Interviewer: The site on ribonuclease VapC mixes exposed hydrocarbon with charged side chains. How does a minibinder cover the first while accommodating the second?

The target is: MTLFVDTNILIAATVGEPERGEVARDLLDADYEFATTLLNVMEYRTVLTKKKKFEQERVEELIDGLFDRMDVYGPESSDLLEAYAIQRETLLYTMDTVILATSKEVGGPLVTFDGELLDNGAISPEEVLES

The starting binder is: KKISRGLTEEEQYKLLFDIFAGNGYDEEYYKKLRKILLDKVKEIDVNDKDDLDYVSNLSDDGGEVEVNGEKYYLSKHEAEIVEQLVDFKLLLKR

Predicted structure:
Amino acid sequence: MTLFVDTNILIAATVGEPERGEVARDLLDADYEFATTLLNVMEYRTVLTKKKKFEQERVEELIDGLFDRMDVYGPESSDLLEAYAIQRETLLYTMDTVILATSKEVGGPLVTFDGELLDNGAISPEEVLES
Amino acid sequence: KKISRGLTEEEQYKLLFDIFAGNGYDEEYYKKLRKILLDKVKEIDVNDKDDLDYVSNLSDDGGEVEVNGEKYYLSKHEAEIVEQLVDFKLLLKR
């Protein structure tokens, strides 16, 4: 079973967030196949460079690592159409709805810490680790 | 590993523009904006720090761009679209 990982999983594991960092790293070390989206990788770069102030070359090396260890899916027109359908019935932001739509279209659950995504069909890393 | 889902590189740029632009632009302006911003992204050399710094600074507050010899003024949101598309361009060189 392939699990899609949201940006906040990747950030928590990378920077070693208190509590969430350990959960994220335990998830990524578990015996699953992992995937993410290009949108998640783009957000990951932005957060690390602009908010965490990582040097760009270091961030590019971290991104190379993501491409080495997991499948990274590009967007499709059907993802945007599904995102609009999700957005009409939820409070999710457009980028989150596209990410969720991609995971559904490809056929893997989205794993996240984000409460709004959890309310809309995503699962927590704790739930994955307990199963 | 990058998983292709059937779109060409150019089609991916257009789709990403649609994702980041969202709704709220009238159709005629949207089409012009998309062409202007995609043309600008083509001009950006992602191996040139000055070009990357320019894009990063532009996204702070918006500003003037020159594309194909014409000057345009971008809002902050429009400049952020350029920055996101340049980030995608960086990912493609992998």

Designer: We can compare substitutions against the template, meaning the best design so far. Every structure and outcome here is a computed prediction, with no laboratory measurement behind it.

Interviewer: The first step makes Leu7Arg and Asp18Val in the binder. What happens?

Designer: Loop residue Leu7 rests against target Glu76, while Asp18, in helix 1, grazes target Leu80 and Tyr84. The pair is predicted to impair binding. Arg7 gains a salt bridge to target Glu76 and a hydrogen bond to Ser77, and Val18 meets Leu80, but binder Ile3 loses its packing against target Val72. Neither substitution can be blamed alone.

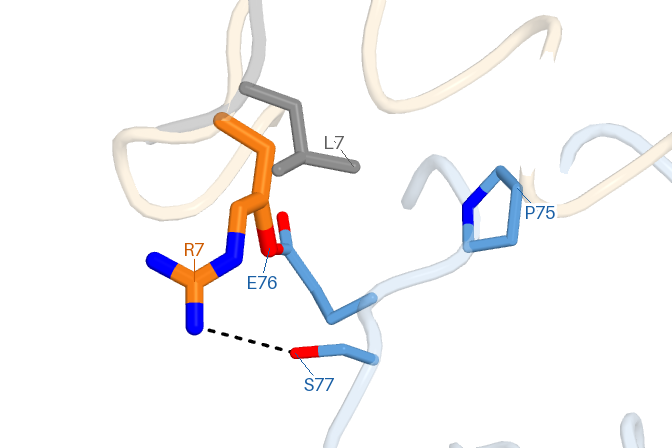
Leu7Arg beside target Pro75, Glu76 and Ser77, with the old side chain gray, the new one orange and target residues blue. These views use one predicted model apiece and draw its polar contacts as dashes; the description keeps to bonds found in a majority of the models.

Interviewer: What about Asp18Leu with Gln84Met?

Designer: Asp18 has those same faint contacts, and Gln84, in helix 4, skims target Met42. Predicted binding is about the same, so the template stays. Leu18 settles against target Leu80, Met84 still hardly reaches Met42, and binder Leu15 loses target Ser77.

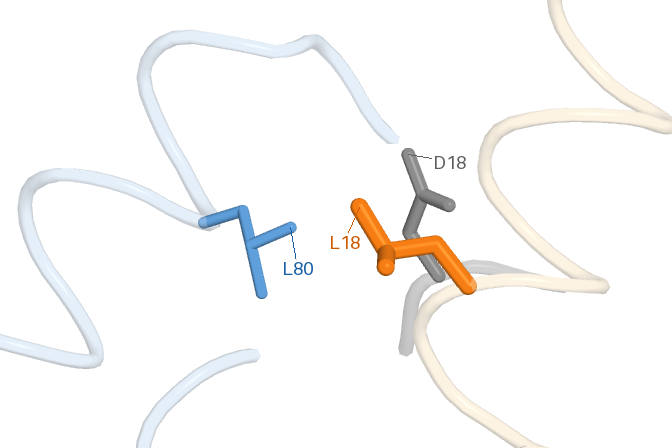
Asp18Leu beside target Leu80.

Interviewer: And Lys1Ile with Arg94Tyr, at the binder's ends?

Designer: The Lys1 backbone hydrogen-bonds to target Phe67, Met70 and Val72. Arg94 forms salt bridges with target Glu60 and Asp64 and lies against Ile63 and Phe67. This step impairs modelled binding. Ile1 has no stable contact, and Tyr94 keeps the packing without the salt bridges. Lost polar interactions at either end could be responsible.

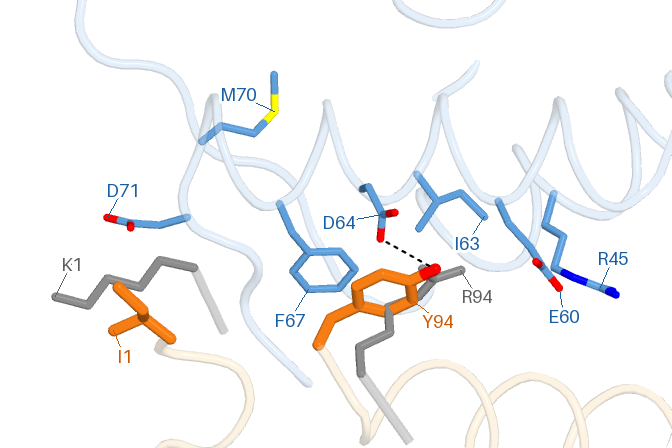
Arg94Tyr and Lys1Ile, with target residues including Glu60, Asp64, Phe67 and Met70.

Interviewer: What does Asp87Thr do?

Designer: Asp87, in helix 4, forms a salt bridge with target Arg45. Replacing it is predicted to improve binding, and Thr87 enters the template. It fits against target Met42 and Arg45, while binder Phe20, Asp53 and Ser56 gain contacts with target Met95, Gln56 and Lys50, respectively. Threonine's methyl group probably suits a spot beside methionine better than a carboxylate, which is costly to strip of water.

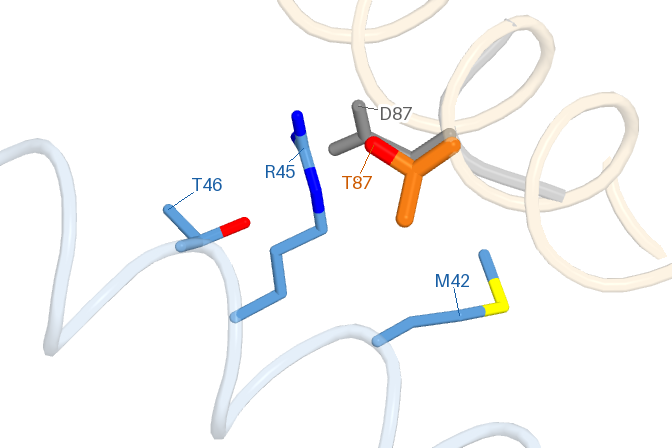
Asp87Thr near target Met42, Arg45 and Thr46.

Interviewer: How does Ser56Asp fare?

Designer: Ser56, in helix 3, hydrogen-bonds to target Lys50 through both backbone and side chain. Computed binding is essentially unchanged, and serine stays. Asp56 keeps only the backbone bond and forms no salt bridge, so a nearby opposite charge does not guarantee a pairing.

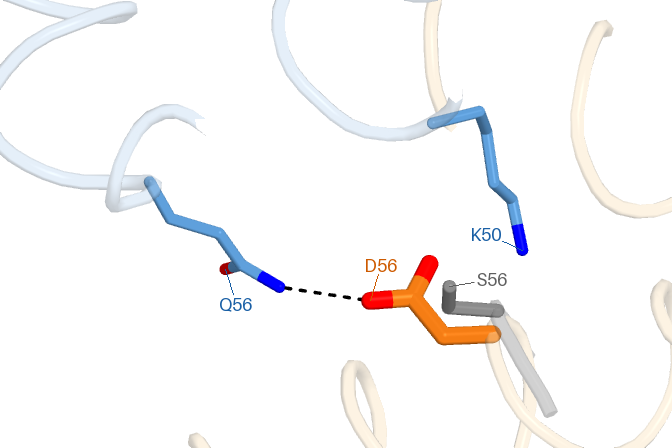
Ser56Asp with target Lys50 and Gln56.

Interviewer: And Leu90Lys, in helix 4?

Designer: Leu90 lies against target Arg45 and Glu60. Lysine is expected to impair binding. It still touches Glu60, without a salt bridge, but leaves Arg45. A positive charge is probably a poorer neighbour for that arginine than leucine's hydrocarbon.

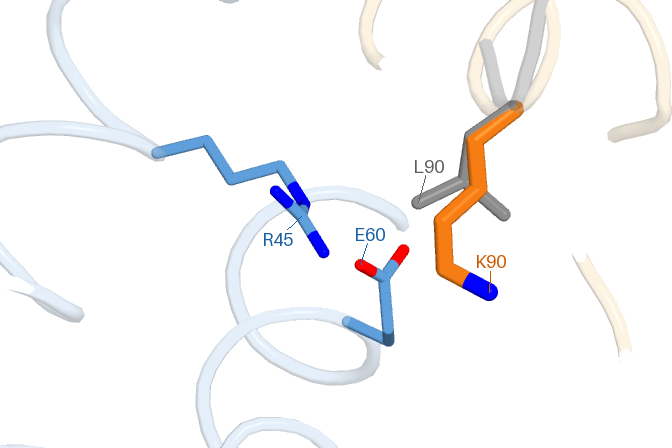
Leu90Lys beside target Arg45 and Glu60.

Interviewer: What follows from Asp60Glu?

Designer: Asp60, in helix 3, makes a salt bridge with target Lys50. Predicted binding holds level, and the template keeps aspartate. Glu60 has no lasting target contact, suggesting that this bridge is dispensable, perhaps because other binder residues also engage Lys50.

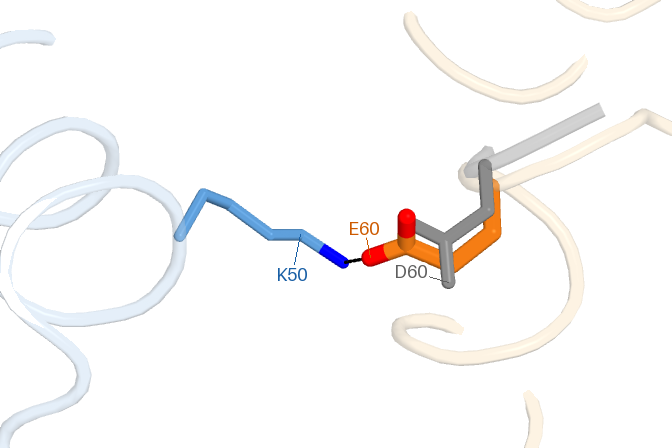
Asp60Glu near target Lys50.

Interviewer: What about Phe20Tyr?

Designer: Phe20, in helix 1, sits against target Leu39, Met42 and Met95. The substitution improves predicted binding and is carried forward. Tyr20 keeps those partners, while binder Ile19 reaches Met95 and Thr87 gains a hydrogen bond to target Arg45. The hydroxyl has no evident partner, so a subtle shift in fit is only a guess at the cause.

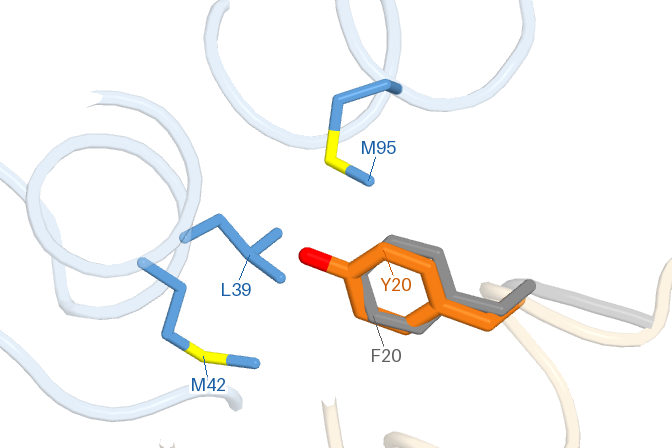
Phe20Tyr among target Leu39, Met42 and Met95.

Interviewer: And next door, Ile19Tyr?

Designer: Ile19 touches target Leu80 and Met95. Here the prediction is impaired binding. Tyr19 adds target Leu39, Thr94 and Val98 and hydrogen-bonds to the Met95 backbone, but binder Tyr20 loses Met95. The ring may crowd its neighbour, outweighing its own wider reach.

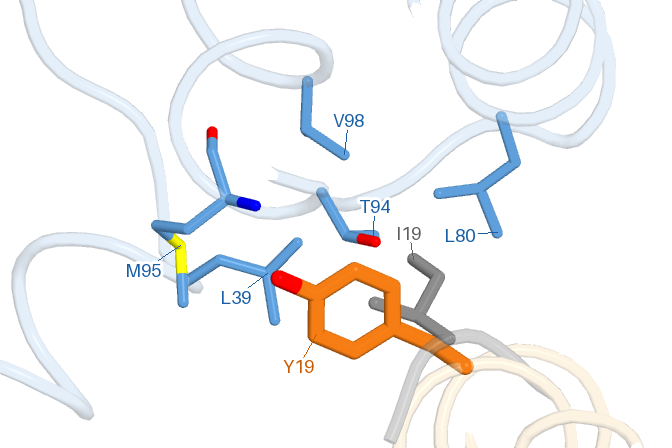
Ile19Tyr with target Leu39, Leu80, Thr94, Met95 and Val98.

Interviewer: How do Lys1Met and Leu91Phe do together?

Designer: Lys1 has backbone bonds to target Phe67 and Val72. Leu91, in helix 4, nestles among target Leu38, Val41, Met42 and Ile63. Modelled binding is comparable, and neither is kept. Met1 trades the backbone bonds for packing against Phe67, and Phe91 extends to target Arg45 and Phe67. Binder Lys2 and Ile3 lose some existing contacts, possibly offsetting the gains.

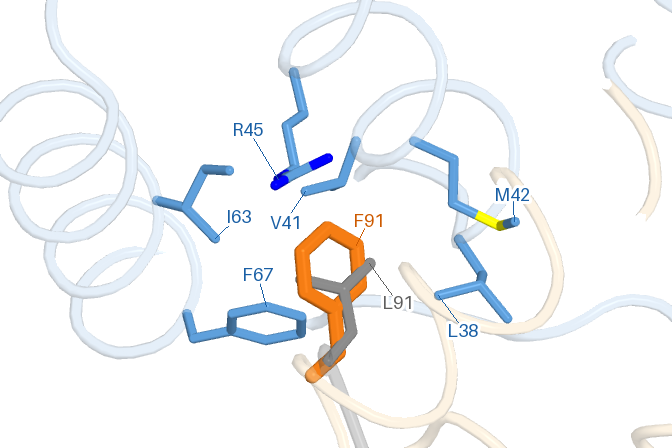
Leu91Phe among target Leu38, Val41, Met42, Arg45, Ile63 and Phe67.

Interviewer: What about Glu43Ser?

Designer: Glu43, in helix 2, makes no consistent contact with the target. The step is neutral in the prediction and is not adopted. Serine makes none either, presumably because this position lies outside the interface.

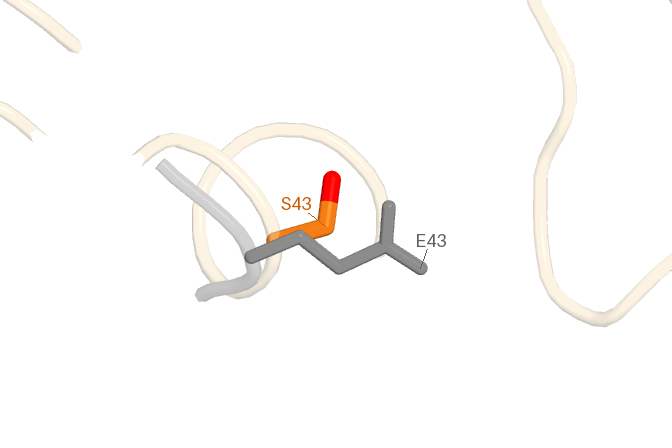
Glu43Ser, with no target residue close enough to draw.

Interviewer: What does Thr87Asp do in the present template?

Designer: Thr87 touches target Met42 and Arg45 and hydrogen-bonds to the latter. Restoring aspartate is predicted to impair binding. Asp87 touches only Arg45, without its original salt bridge. Binder Ser56 and Asp60 also lose bonds to target Lys50, as does Gln84 to target Thr46. This supports the inference that a small, uncharged side chain fits best here.

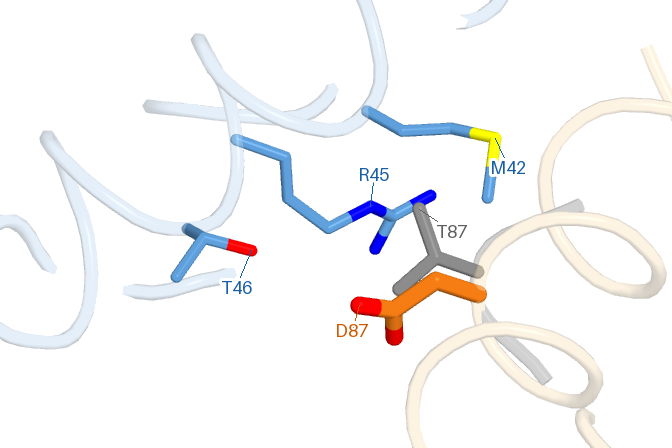
Thr87Asp near target Met42, Arg45 and Thr46.

Interviewer: And Leu90Lys, now with Tyr20 present?

Designer: In this template, Leu90 leans on target Arg45. Once again lysine impairs computed binding. It contacts target Glu60 instead, and binder Thr87 loses its hydrogen bond to Arg45, consistent with an unwelcome charge near that arginine.

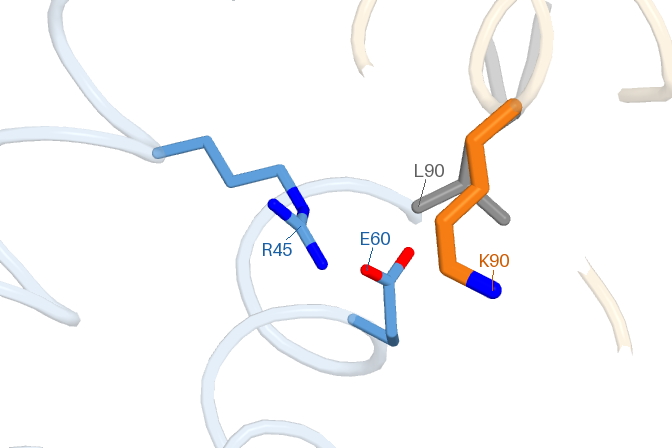
Leu90Lys with target Arg45 and Glu60.

Interviewer: What comes of Ile3Tyr with Leu91Trp?

Designer: Loop residue Ile3 lies along target strand residues Asp71, Val72 and Tyr73, with backbone bonds to Val72 and Gly74. Leu91 touches target Leu38, Val41, Met42 and Ile63. Together the substitutions are expected to impair binding. Trp91 adds target Arg45 and Phe67, while Tyr3 shifts toward target Leu38 and Phe67 and loses the Val72 bond. Binder Lys1 loses its backbone bonds too. The rings may compete for space, though their effects cannot be separated.

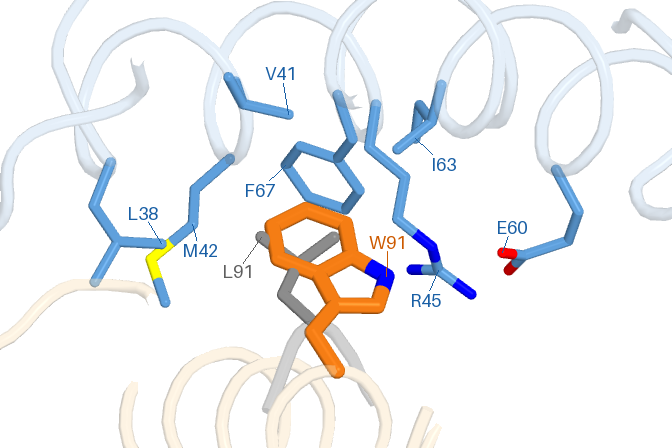
Leu91Trp with target residues including Leu38, Met42, Arg45 and Phe67.

Interviewer: And Asp53Glu, in helix 3?

Designer: Asp53 hydrogen-bonds to target Gln56. Predicted binding hardly moves, so aspartate remains. Glu53 loses that bond, which suggests it contributes little.

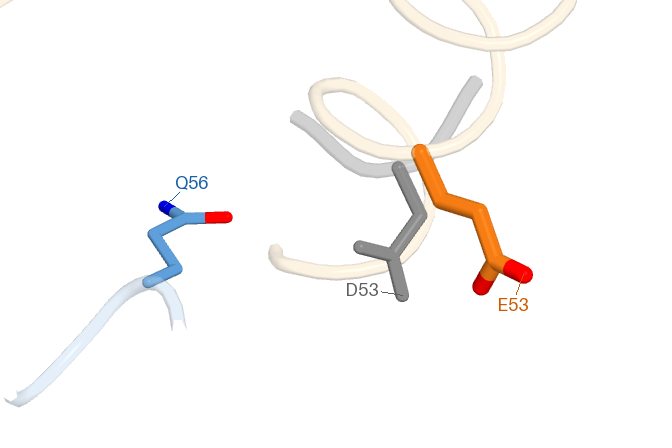
Asp53Glu near target Gln56.

Interviewer: What about Ile3Ala with Phe88Trp?

Designer: Ile3 runs along the target strand, and Phe88, in helix 4, covers target Leu38 and Met42. This pair is predicted to impair binding severely. Ala3 keeps only its backbone bond to target Val72 and contact with Tyr73, while Trp88 retains its partners and adds target Pro75. A looser hold on the strand, an oversized ring, or both could explain it.

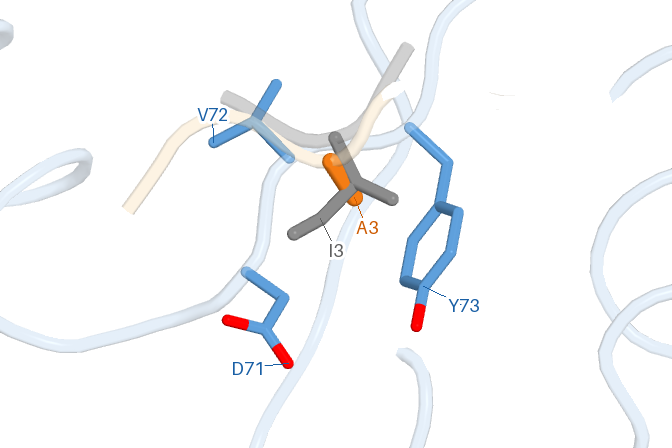
Ile3Ala beside target Asp71, Val72 and Tyr73.

Interviewer: What about Lys2Ile with Gln12Leu?

Designer: Loop residue Lys2 touches target Phe67, and Gln12, in helix 1, only brushes target Gly74 and Pro75. Modelled binding improves, and both join the template. Ile2 spans target Leu38 and Phe67, and Leu12 rests on Pro75. Binder Leu16 and Ile19 gain nonpolar contacts, although Lys1 loses its backbone bonds. Fuller coverage of hydrophobic surface is the likely reason, with the credit belonging to the pair.

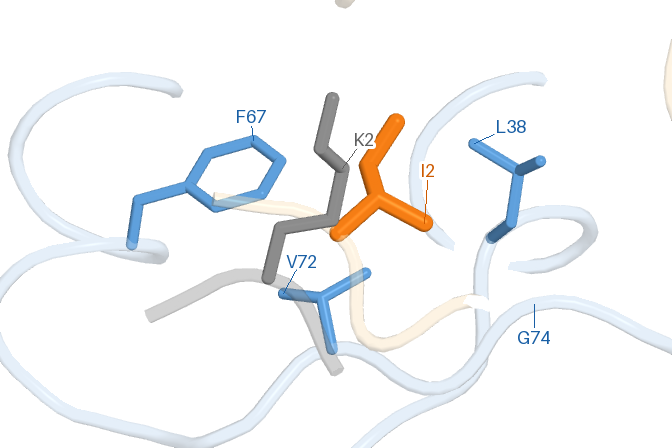
Lys2Ile with target Leu38, Phe67, Val72 and Gly74.

Interviewer: How does Leu52Tyr fare?

Designer: Leu52, in helix 3, contacts target Gln56. There is no appreciable change in predicted binding, so leucine stays. Tyr52 keeps Gln56 and adds packing and a hydrogen bond with target Arg45, but binder Thr87 loses its own packing there. One contact may simply replace another.

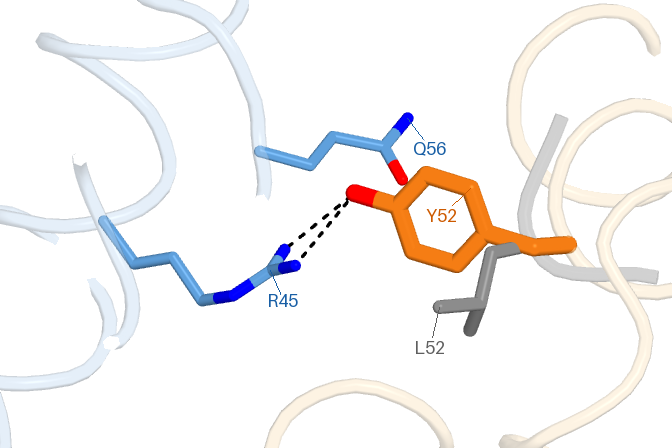
Leu52Tyr beside target Arg45 and Gln56.

Interviewer: Which design comes out best overall?

Designer: The one carrying Lys2Ile, Gln12Leu, Phe20Tyr and Asp87Thr. It is predicted to bind far better than the start, with a confidently modelled interface.

Its sequence is: KIISRGLTEEELYKLLFDIYAGNGYDEEYYKKLRKILLDKVKEIDVNDKDDLDYVSNLSDDGGEVEVNGEKYYLSKHEAEIVEQLVTFKLLLKR

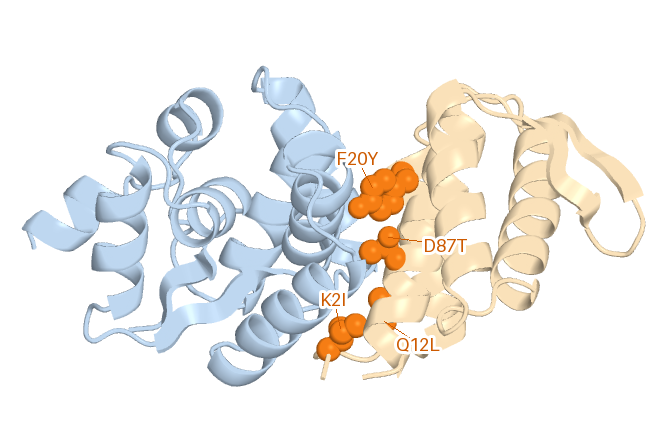
The final complex, with the target pale blue, the binder pale orange and side chains that differ from the start as orange spheres.

Interviewer: So what does this target want from a binder?

Designer: The predictions favor well-fitted hydrophobic cover over target Leu38, Leu39, Met42, Phe67, Pro75 and their neighbours. The binder supplies it with aliphatic side chains at positions 2, 12, 15, 16, 19 and 91, tyrosine at 20 and phenylalanine at 88. Binder Ile3 holds the target strand through packing and backbone bonds. Beside target Arg45, the preference is for uncharged residues, threonine at 87 and leucine at 90, while binder Arg5 and Arg94 pair with target Asp79 and Asp64, respectively.

The predictions disfavor aspartate at binder position 87, lysine at 90 and tyrosine at 19. Replacing Ile3, Leu7 or Arg94 also looks risky, though that evidence comes from paired substitutions. An added salt bridge or a larger ring is not favored in itself, so weigh each new contact against those its neighbours lose.